Mutations in a minibinder against a Fido domain-containing protein

The target is a Fido domain-containing protein from Limnohabitans sp. JirII-31.

Target sequence: MSIAVTHVEFILIHPFREGNGRLSRLLADVMAVQADHGPLDYSAWELRKTDYINAIHAGFSGNYEPMCEFVRAAMVAGDDNLNEPA

Starting binder: SRRERILRYYARRLLFAIDLIEEYMESAREALEASDGDTVTFEVPDADDDDGDPEPETATRDEARFRLKDAFKLRPALRRQYFLLRSQIERLEQ

Here is the predicted structure of the unmutated complex.
């Protein structure tokens, strides 16, 4: 939940010309790793890009639930990656 | 340990991101102080490409002030996460 809020807020701030998305994901990864999870796996976000953009817009309006679902999916997939060594 | 290596990797990346934000803040502040014009030009780093030079961006004075204000909000958030990572790394070194 806090990861989803922070991700949307970073996107809203948009501090750089390029790379804002990657930096916002870096912060999300850091927060996940701090919570004893693996780095997030963003494959679902790329696959469902339109839904991801809609989740960002919902967050701008105060509805973070769609982004929470994306974060949960990324966290589950990321944790699965820890169980499968590279 | 693998956990320690992951934490150190993210701490290094986060420190790099903090440095980028501080570079951006300094460039924007200097540009605003150097000119009274309607627009200012300052160098904006690219977060994805650390071996390329920052490129100039031209913005209105109000836009530059807004971005500087946003950087002030973001820097302490990033620094807080960095210190938390360092704390976890320190516990693992024990």
């Amino acid at each position: 939940m806090s990861i989803a809020v922070t991700h949307v807020e970073f996107i809203l701030i948009h501090p750089f010309r390029e790379g804002n998305g990657r930096l916002s994901r870096l912060l999300a990864d850091v927060m996940a790793v701090q919570a004893d999870h693996g780095p997030l796996d963003y494959s679902a976000w790329e696959l469902r890009k339109t839904d991801y953009i809609n989740a960002i817009h919902a967050g701008f309006s105060g509805n973070y639930e769609p982004m929470c679902e994306f974060v949960r999916a990324a966290m589950v997939a990321g944790d699965d990656n820890l169980n499968e060594p590279a | 340990s693998r956990r320690e290596r992951i934490l150190r990797y993210y701490a290094r990346r986060l420190l790099f991101a903090i440095d980028l934000i501080e570079e951006y803040m300094e460039s924007a502040r200097e540009a605003l102080e150097a000119s009274d014009g309607d627009t200012v030009t300052f160098e904006v780093p690219d977060a994805d490409d650390d071996d390329g030079d920052p490129e100039p961006e031209t913005a209105t004075r109000d836009e530059a002030r807004f971005r500087l204000k946003d950087a002030f909000k973001l820097r302490p958030a990033l620094r807080r996460q960095y210190f938390l990572l360092r704390s976890q790394i320190e516990r693992l070194e024990q």

Nothing was measured in the lab: all structures were modelled, and each effect was judged from the predicted interface.

L14G was predicted to be unfavorable for binding, and the starting design remained the baseline. Leu14, in the binder's first helix, had rested against the target's Val30. With glycine the complex could not be modelled reliably, perhaps because it removes a hydrophobic contact and also favors helices poorly.

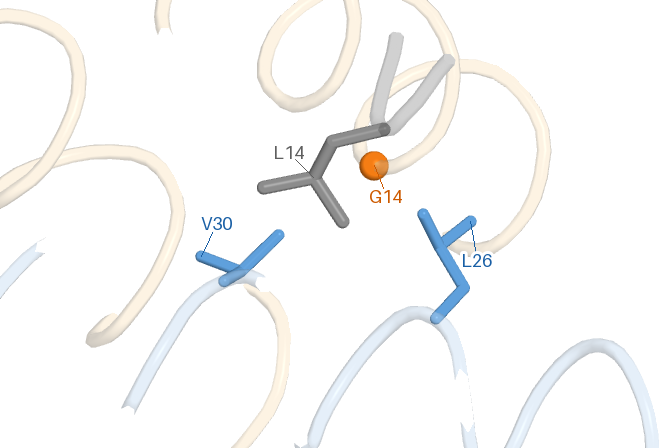
L14G near the target's Leu26 and Val30, with the old side chain gray, the new one orange and target residues blue. The close-ups each come from a single predicted structure, whose polar contacts are dashed; the description keeps to bonds found in a majority of the models.

The F66R+Q81H variant gained predicted affinity and became the baseline. In the binder's second helix, His81 kept Gln81's contact with the target's Leu27 and its backbone hydrogen bond to Gln34, traded Val30 for Met31, and added a hydrogen bond to Gln34. A ring that can also hydrogen bond may suit this partly polar spot. Position 66 made no lasting contact either way, though its contribution was not isolated.

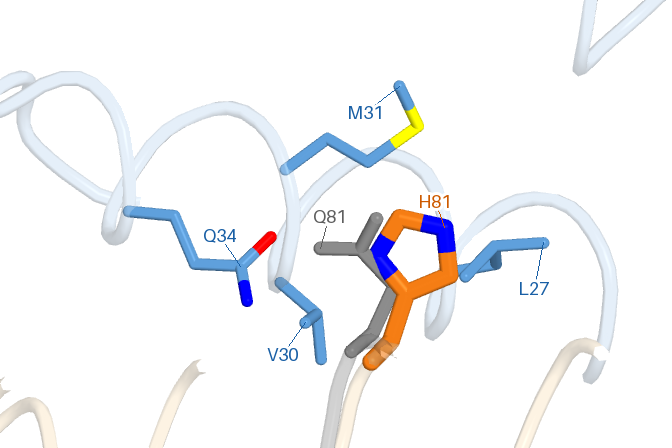
Q81H with the target's Leu27, Val30, Met31 and Gln34.

In the R13M+E57D variant, predicted recognition of the target was far poorer, and the design was dropped. The binder's Arg13 had lain against the target's Leu26, and Glu57, on the second strand, against Arg17. Methionine removes a charge and aspartate shortens an acid's reach, but no dependable model emerged to show which mattered.

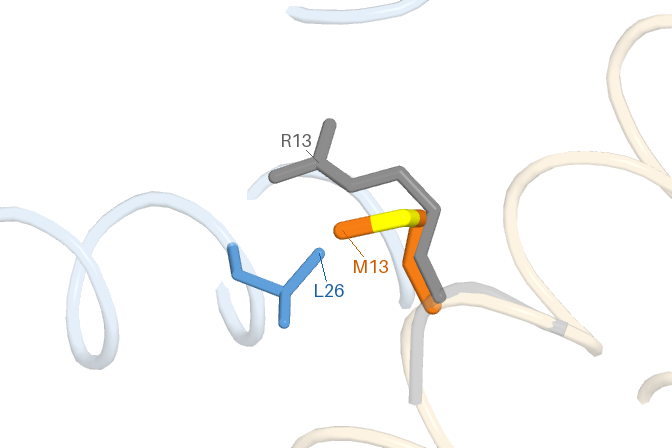
R13M beside the target's Leu26.

When E57Q+L85T was introduced, predicted binding declined, so the baseline stood. The neutral Gln57 only grazed the target's Arg17. On the second helix, Thr85 hydrogen bonded to the target's Gln34 but gave up leucine's packing against Val30 and Gln34, and the binder's Leu78 lost the target's Leu27. The new bond apparently did not cover these losses.

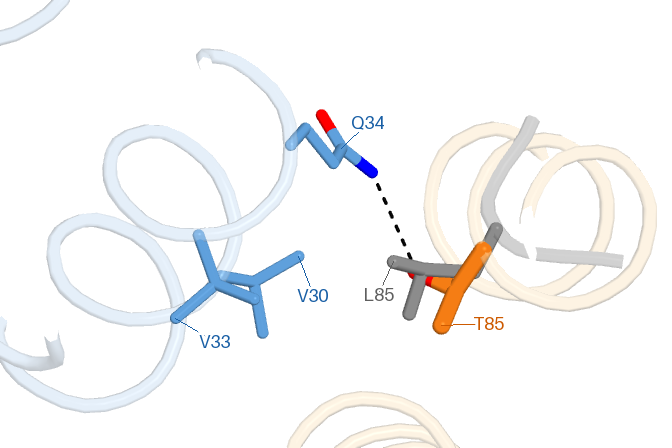
L85T with the target's Val30, Val33 and Gln34.

The I6V+R13S change seemed to hurt badly in the prediction and was discarded. Both mutations shortened first-helix side chains that had touched the target, Ile6 at Val33 and Arg13 at Leu26. Lost hydrophobic coverage is plausible, although the binder's placement was too uncertain to tell.

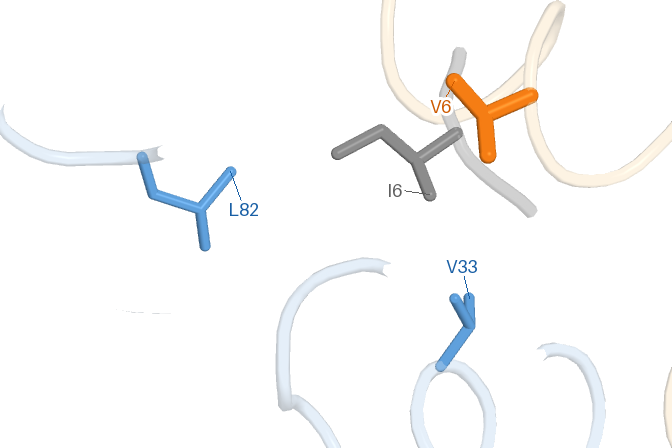
I6V near the target's Val33 and Leu82.

A47F+D50P came out favorable in the model and was carried forward. Neither of these binder loop positions had a persistent contact in the baseline, but Phe47 now reached the target's Phe16. Pro50 stayed off the target. Aromatic packing is the visible explanation, though proline may also have stiffened the loop.

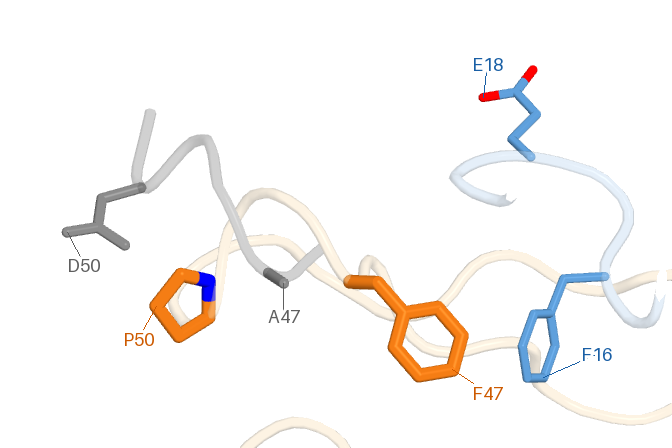
A47F+D50P near the target's Phe16 and Glu18.

The R3K+H81T variant lost a great deal of predicted affinity and was set aside. The binder's Arg3 had formed a salt bridge with the target's Asp36 and a hydrogen bond to the Val33 backbone, while His81 had engaged Leu27, Met31 and Gln34. Lysine lacks arginine's broad hydrogen-bonding head and threonine lacks histidine's reach, but without a trustworthy structure neither could be singled out.

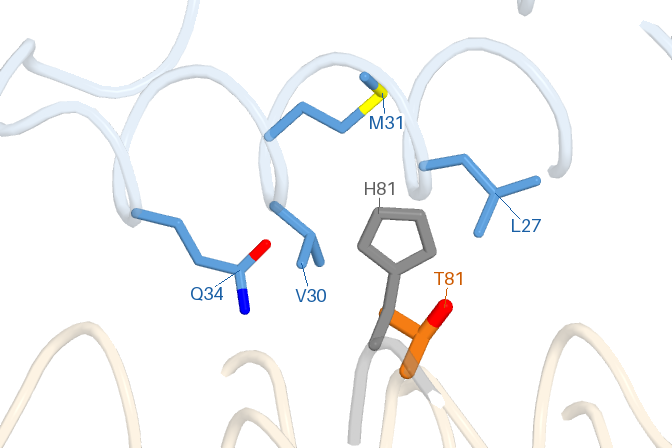
H81T with the target's Leu27, Val30, Met31 and Gln34.

In the L85F variant, modelled recognition fell far below the baseline, and leucine was kept. Phe85 retained the target's Val30 and Gln34 and added Val33. However, the binder's Leu78 lost the target's Leu27, and His81 shifted from Met31 toward Gln34. I suspect the bulky ring disturbed the seating of the second helix.

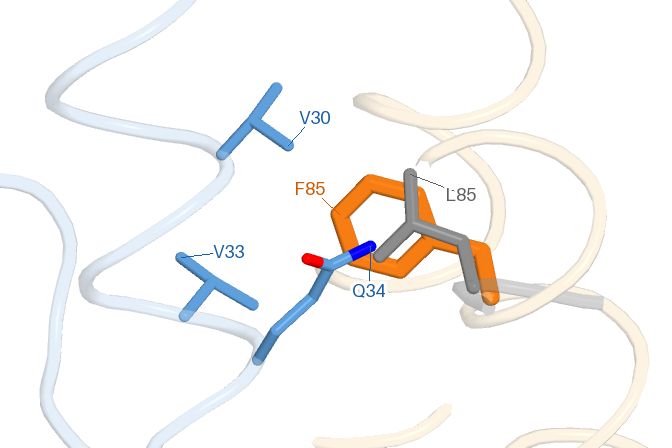
L85F with the target's Val30, Val33 and Gln34.

With R13A+D48E, predicted binding weakened, and the baseline was unchanged. In the binder's loop, Glu48 preserved the salt bridge to the target's Arg22, whereas Ala13 scarcely reached the target's Leu26. That points toward the loss of arginine's long aliphatic stem, without clearing the longer acid.

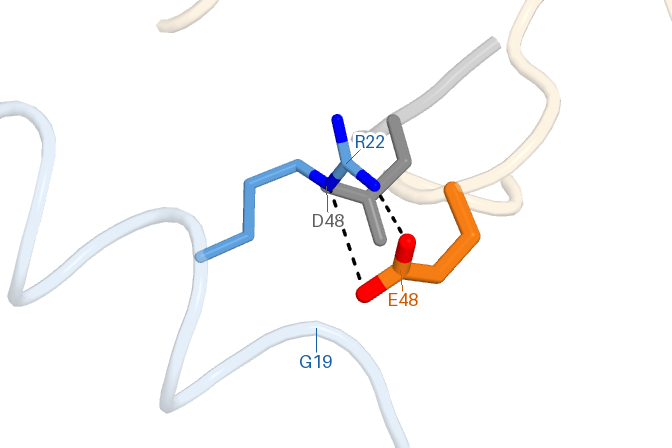
D48E near the target's Gly19 and Arg22.

The L14Q+Y24F change appeared to hurt predicted binding and was not kept. Gln14 still met the target's Val30, but put a polar amide against a hydrophobic side chain. Further along the first helix, Tyr24 had hydrogen bonded to the backbone of the target's Pro15 and touched Phe16. Lacking the hydroxyl, Phe24 merely brushed Pro15.

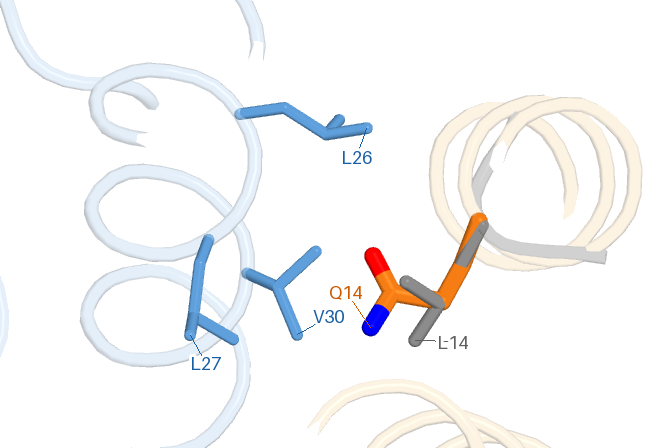
L14Q with the target's Leu26, Leu27 and Val30.

L14M+L78A was computed to be unfavorable and was also left behind. Met14 maintained the contact with the target's Val30, but Ala78, in the second helix, no longer reached the target's Leu27. An unfilled hydrophobic space is the likelier cost, though methionine may also fit less well than leucine.

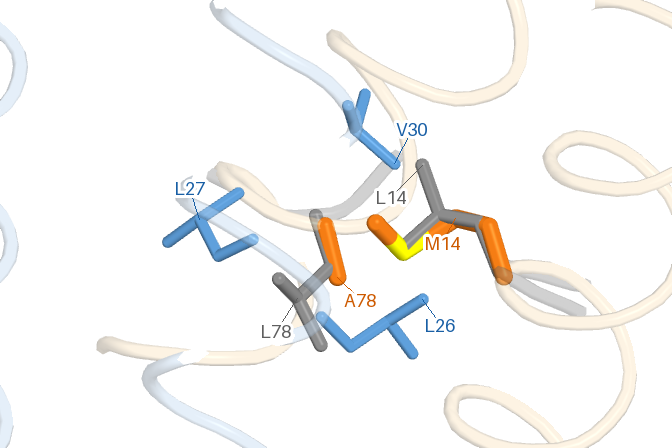
L14M+L78A with the target's Leu26, Leu27 and Val30.

The L74I variant gained predicted affinity and became the baseline. Leu74, in the second helix, had contacted the target's Phe10 and Phe16, whereas isoleucine met Phe10, Ile13 and Pro15. Since the two are equal in size, the earlier branch point probably fitted this hydrophobic patch better.

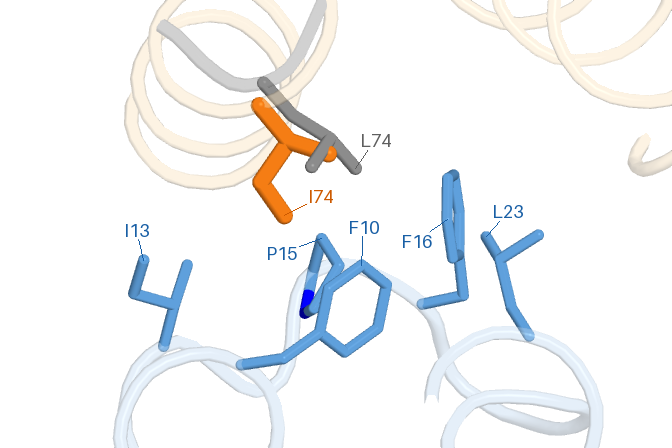
L74I with the target's Phe10, Ile13, Pro15, Phe16 and Leu23.

In the D49K variant, predicted recognition was about equal to that of the baseline, which was retained. This binder loop position had no stable target contact with either charge, which probably explains the tolerance.

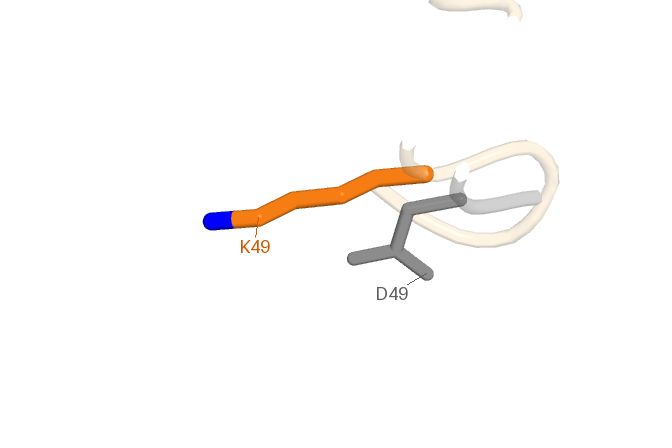
D49K, with no target residue close enough to draw.

When E33A was introduced, predicted binding held steady, and the mutation was not adopted. Neither glutamate nor alanine at this first-helix position engaged the target.

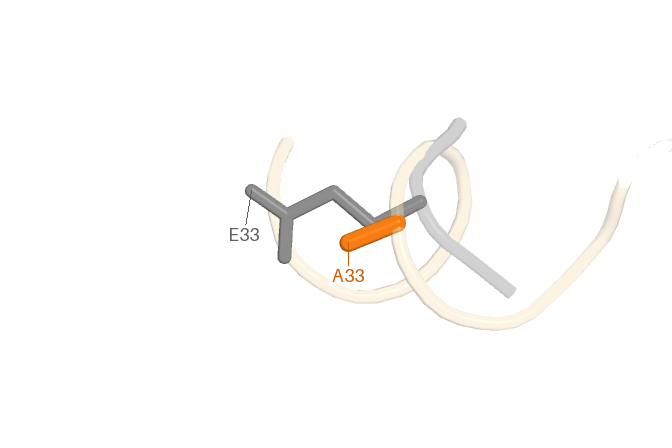
E33A, with no target residue in range.

The A71Q+L85F change seemed very damaging in the prediction and was dropped. The binder's Ala71 had lightly touched the target's Pro15, and Leu85 had covered Val30 and Gln34. No reliable complex was obtained. Because L85F alone had already done badly, this says little about Gln71.

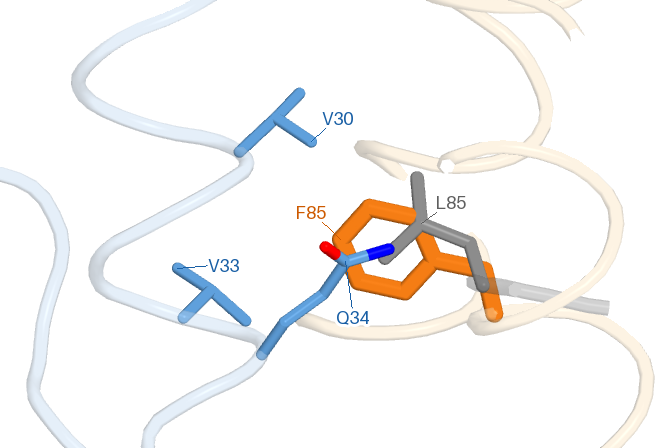
L85F near the target's Val30, Val33 and Gln34.

D70G+L78F was predicted to be favorable and became the baseline. Where Leu78 had met only the target's Leu27, Phe78 spanned Phe10, Leu23 and Leu27. Gly70, in the same helix, largely gave up aspartate's contacts with the target's Ile13 and Pro15. Elsewhere, the binder's Leu14 gained the target's Leu26, Phe47 gained Leu23, and Arg66 hydrogen bonded to the Ile13 backbone, while Ile74 lost Pro15. The ring probably filled a hydrophobic hollow, but removing an acid from beside nonpolar residues may have helped too.

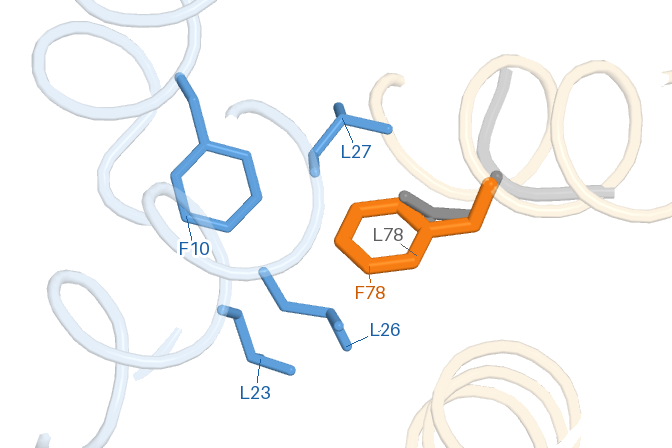
L78F with the target's Phe10, Leu23, Leu26 and Leu27.

The E43I+D48G variant roughly kept its predicted affinity and was not taken forward. Position 43, on the first strand, stayed off the target, while Gly48 lost the salt bridge to the target's Arg22. The binder's Tyr24 and Arg67 gained hydrogen bonds to the target's backbone at Pro15 and Phe16, respectively. Either these compensated or the bridge contributed little.

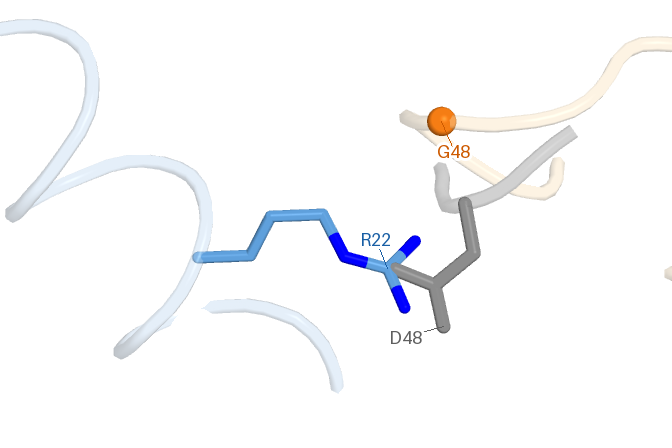
D48G beside the target's Arg22.

In the S87A variant, modelled recognition matched the baseline, so serine stayed. This second-helix position made no sustained target contact with or without its hydroxyl.

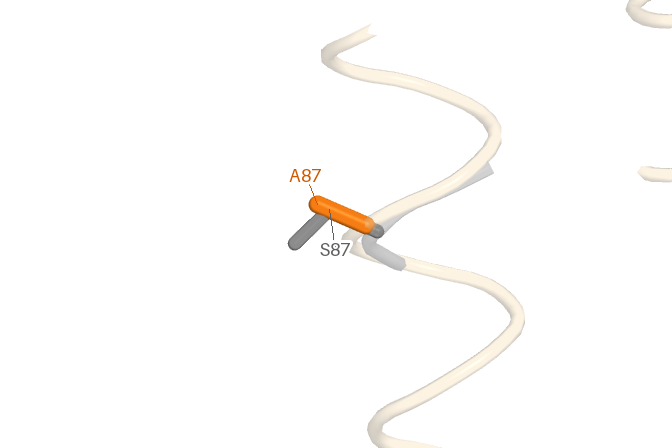
S87A, with no target residue near enough to show.

With M25I+T39E, predicted binding was essentially unchanged, and the baseline stood. Neither position, in the first helix and first strand respectively, held a target contact before or after. The binder's Ile74 regained the target's Pro15 while Ile21 lost Phe16, with no evident net effect.

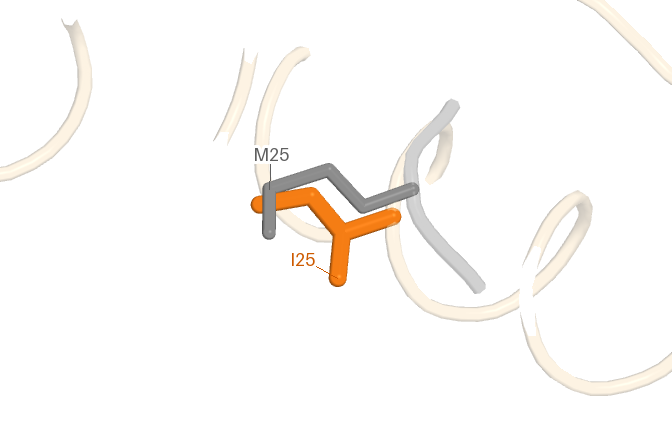
M25I, with no target residue drawn nearby.

The best design overall was the one completed by D70G+L78F, carrying A47F+D50P+F66R+D70G+L74I+L78F+Q81H. It was predicted to bind far better than the start, and its interface was modelled with confidence.

Final binder: SRRERILRYYARRLLFAIDLIEEYMESAREALEASDGDTVTFEVPDFDDPDGDPEPETATRDEARRRLKGAFKIRPAFRRHYFLLRSQIERLEQ

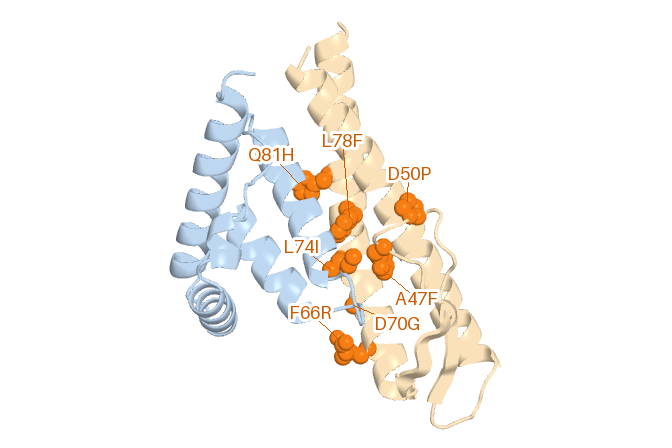
The final complex, with the target pale blue, the binder pale orange and side chains that differ from the start as orange spheres.

The predictions favor well-fitted hydrophobic coverage of the target's Phe10, Ile13, Phe16, Leu23, Leu26, Leu27 and Val30. On the binder, the clearest preferences, each from a lone mutation, were isoleucine over leucine at 74, leucine over glycine at 14, and leucine over phenylalanine at 85. Paired mutations also supported aromatic rings at 47 and 78, and histidine at 81, where it can both pack and hydrogen bond to the target's Gln34.

The binder's Tyr10, never varied, lay across the target's Leu26, Asp29, Val30, Val33 and Pro39. Its Arg3, Ile6, Arg13, Tyr24 and Glu57 look worth keeping, although each was changed only alongside another mutation. The salt bridge from Asp48 to the target's Arg22 appeared dispensable, and changes at 25, 33, 39, 43, 49 and 87 made little difference. The models argue against shrinking side chains that cover the target's hydrophobic helices or making them polar, and against adding bulk at 85, where a new contact came at the expense of neighboring ones.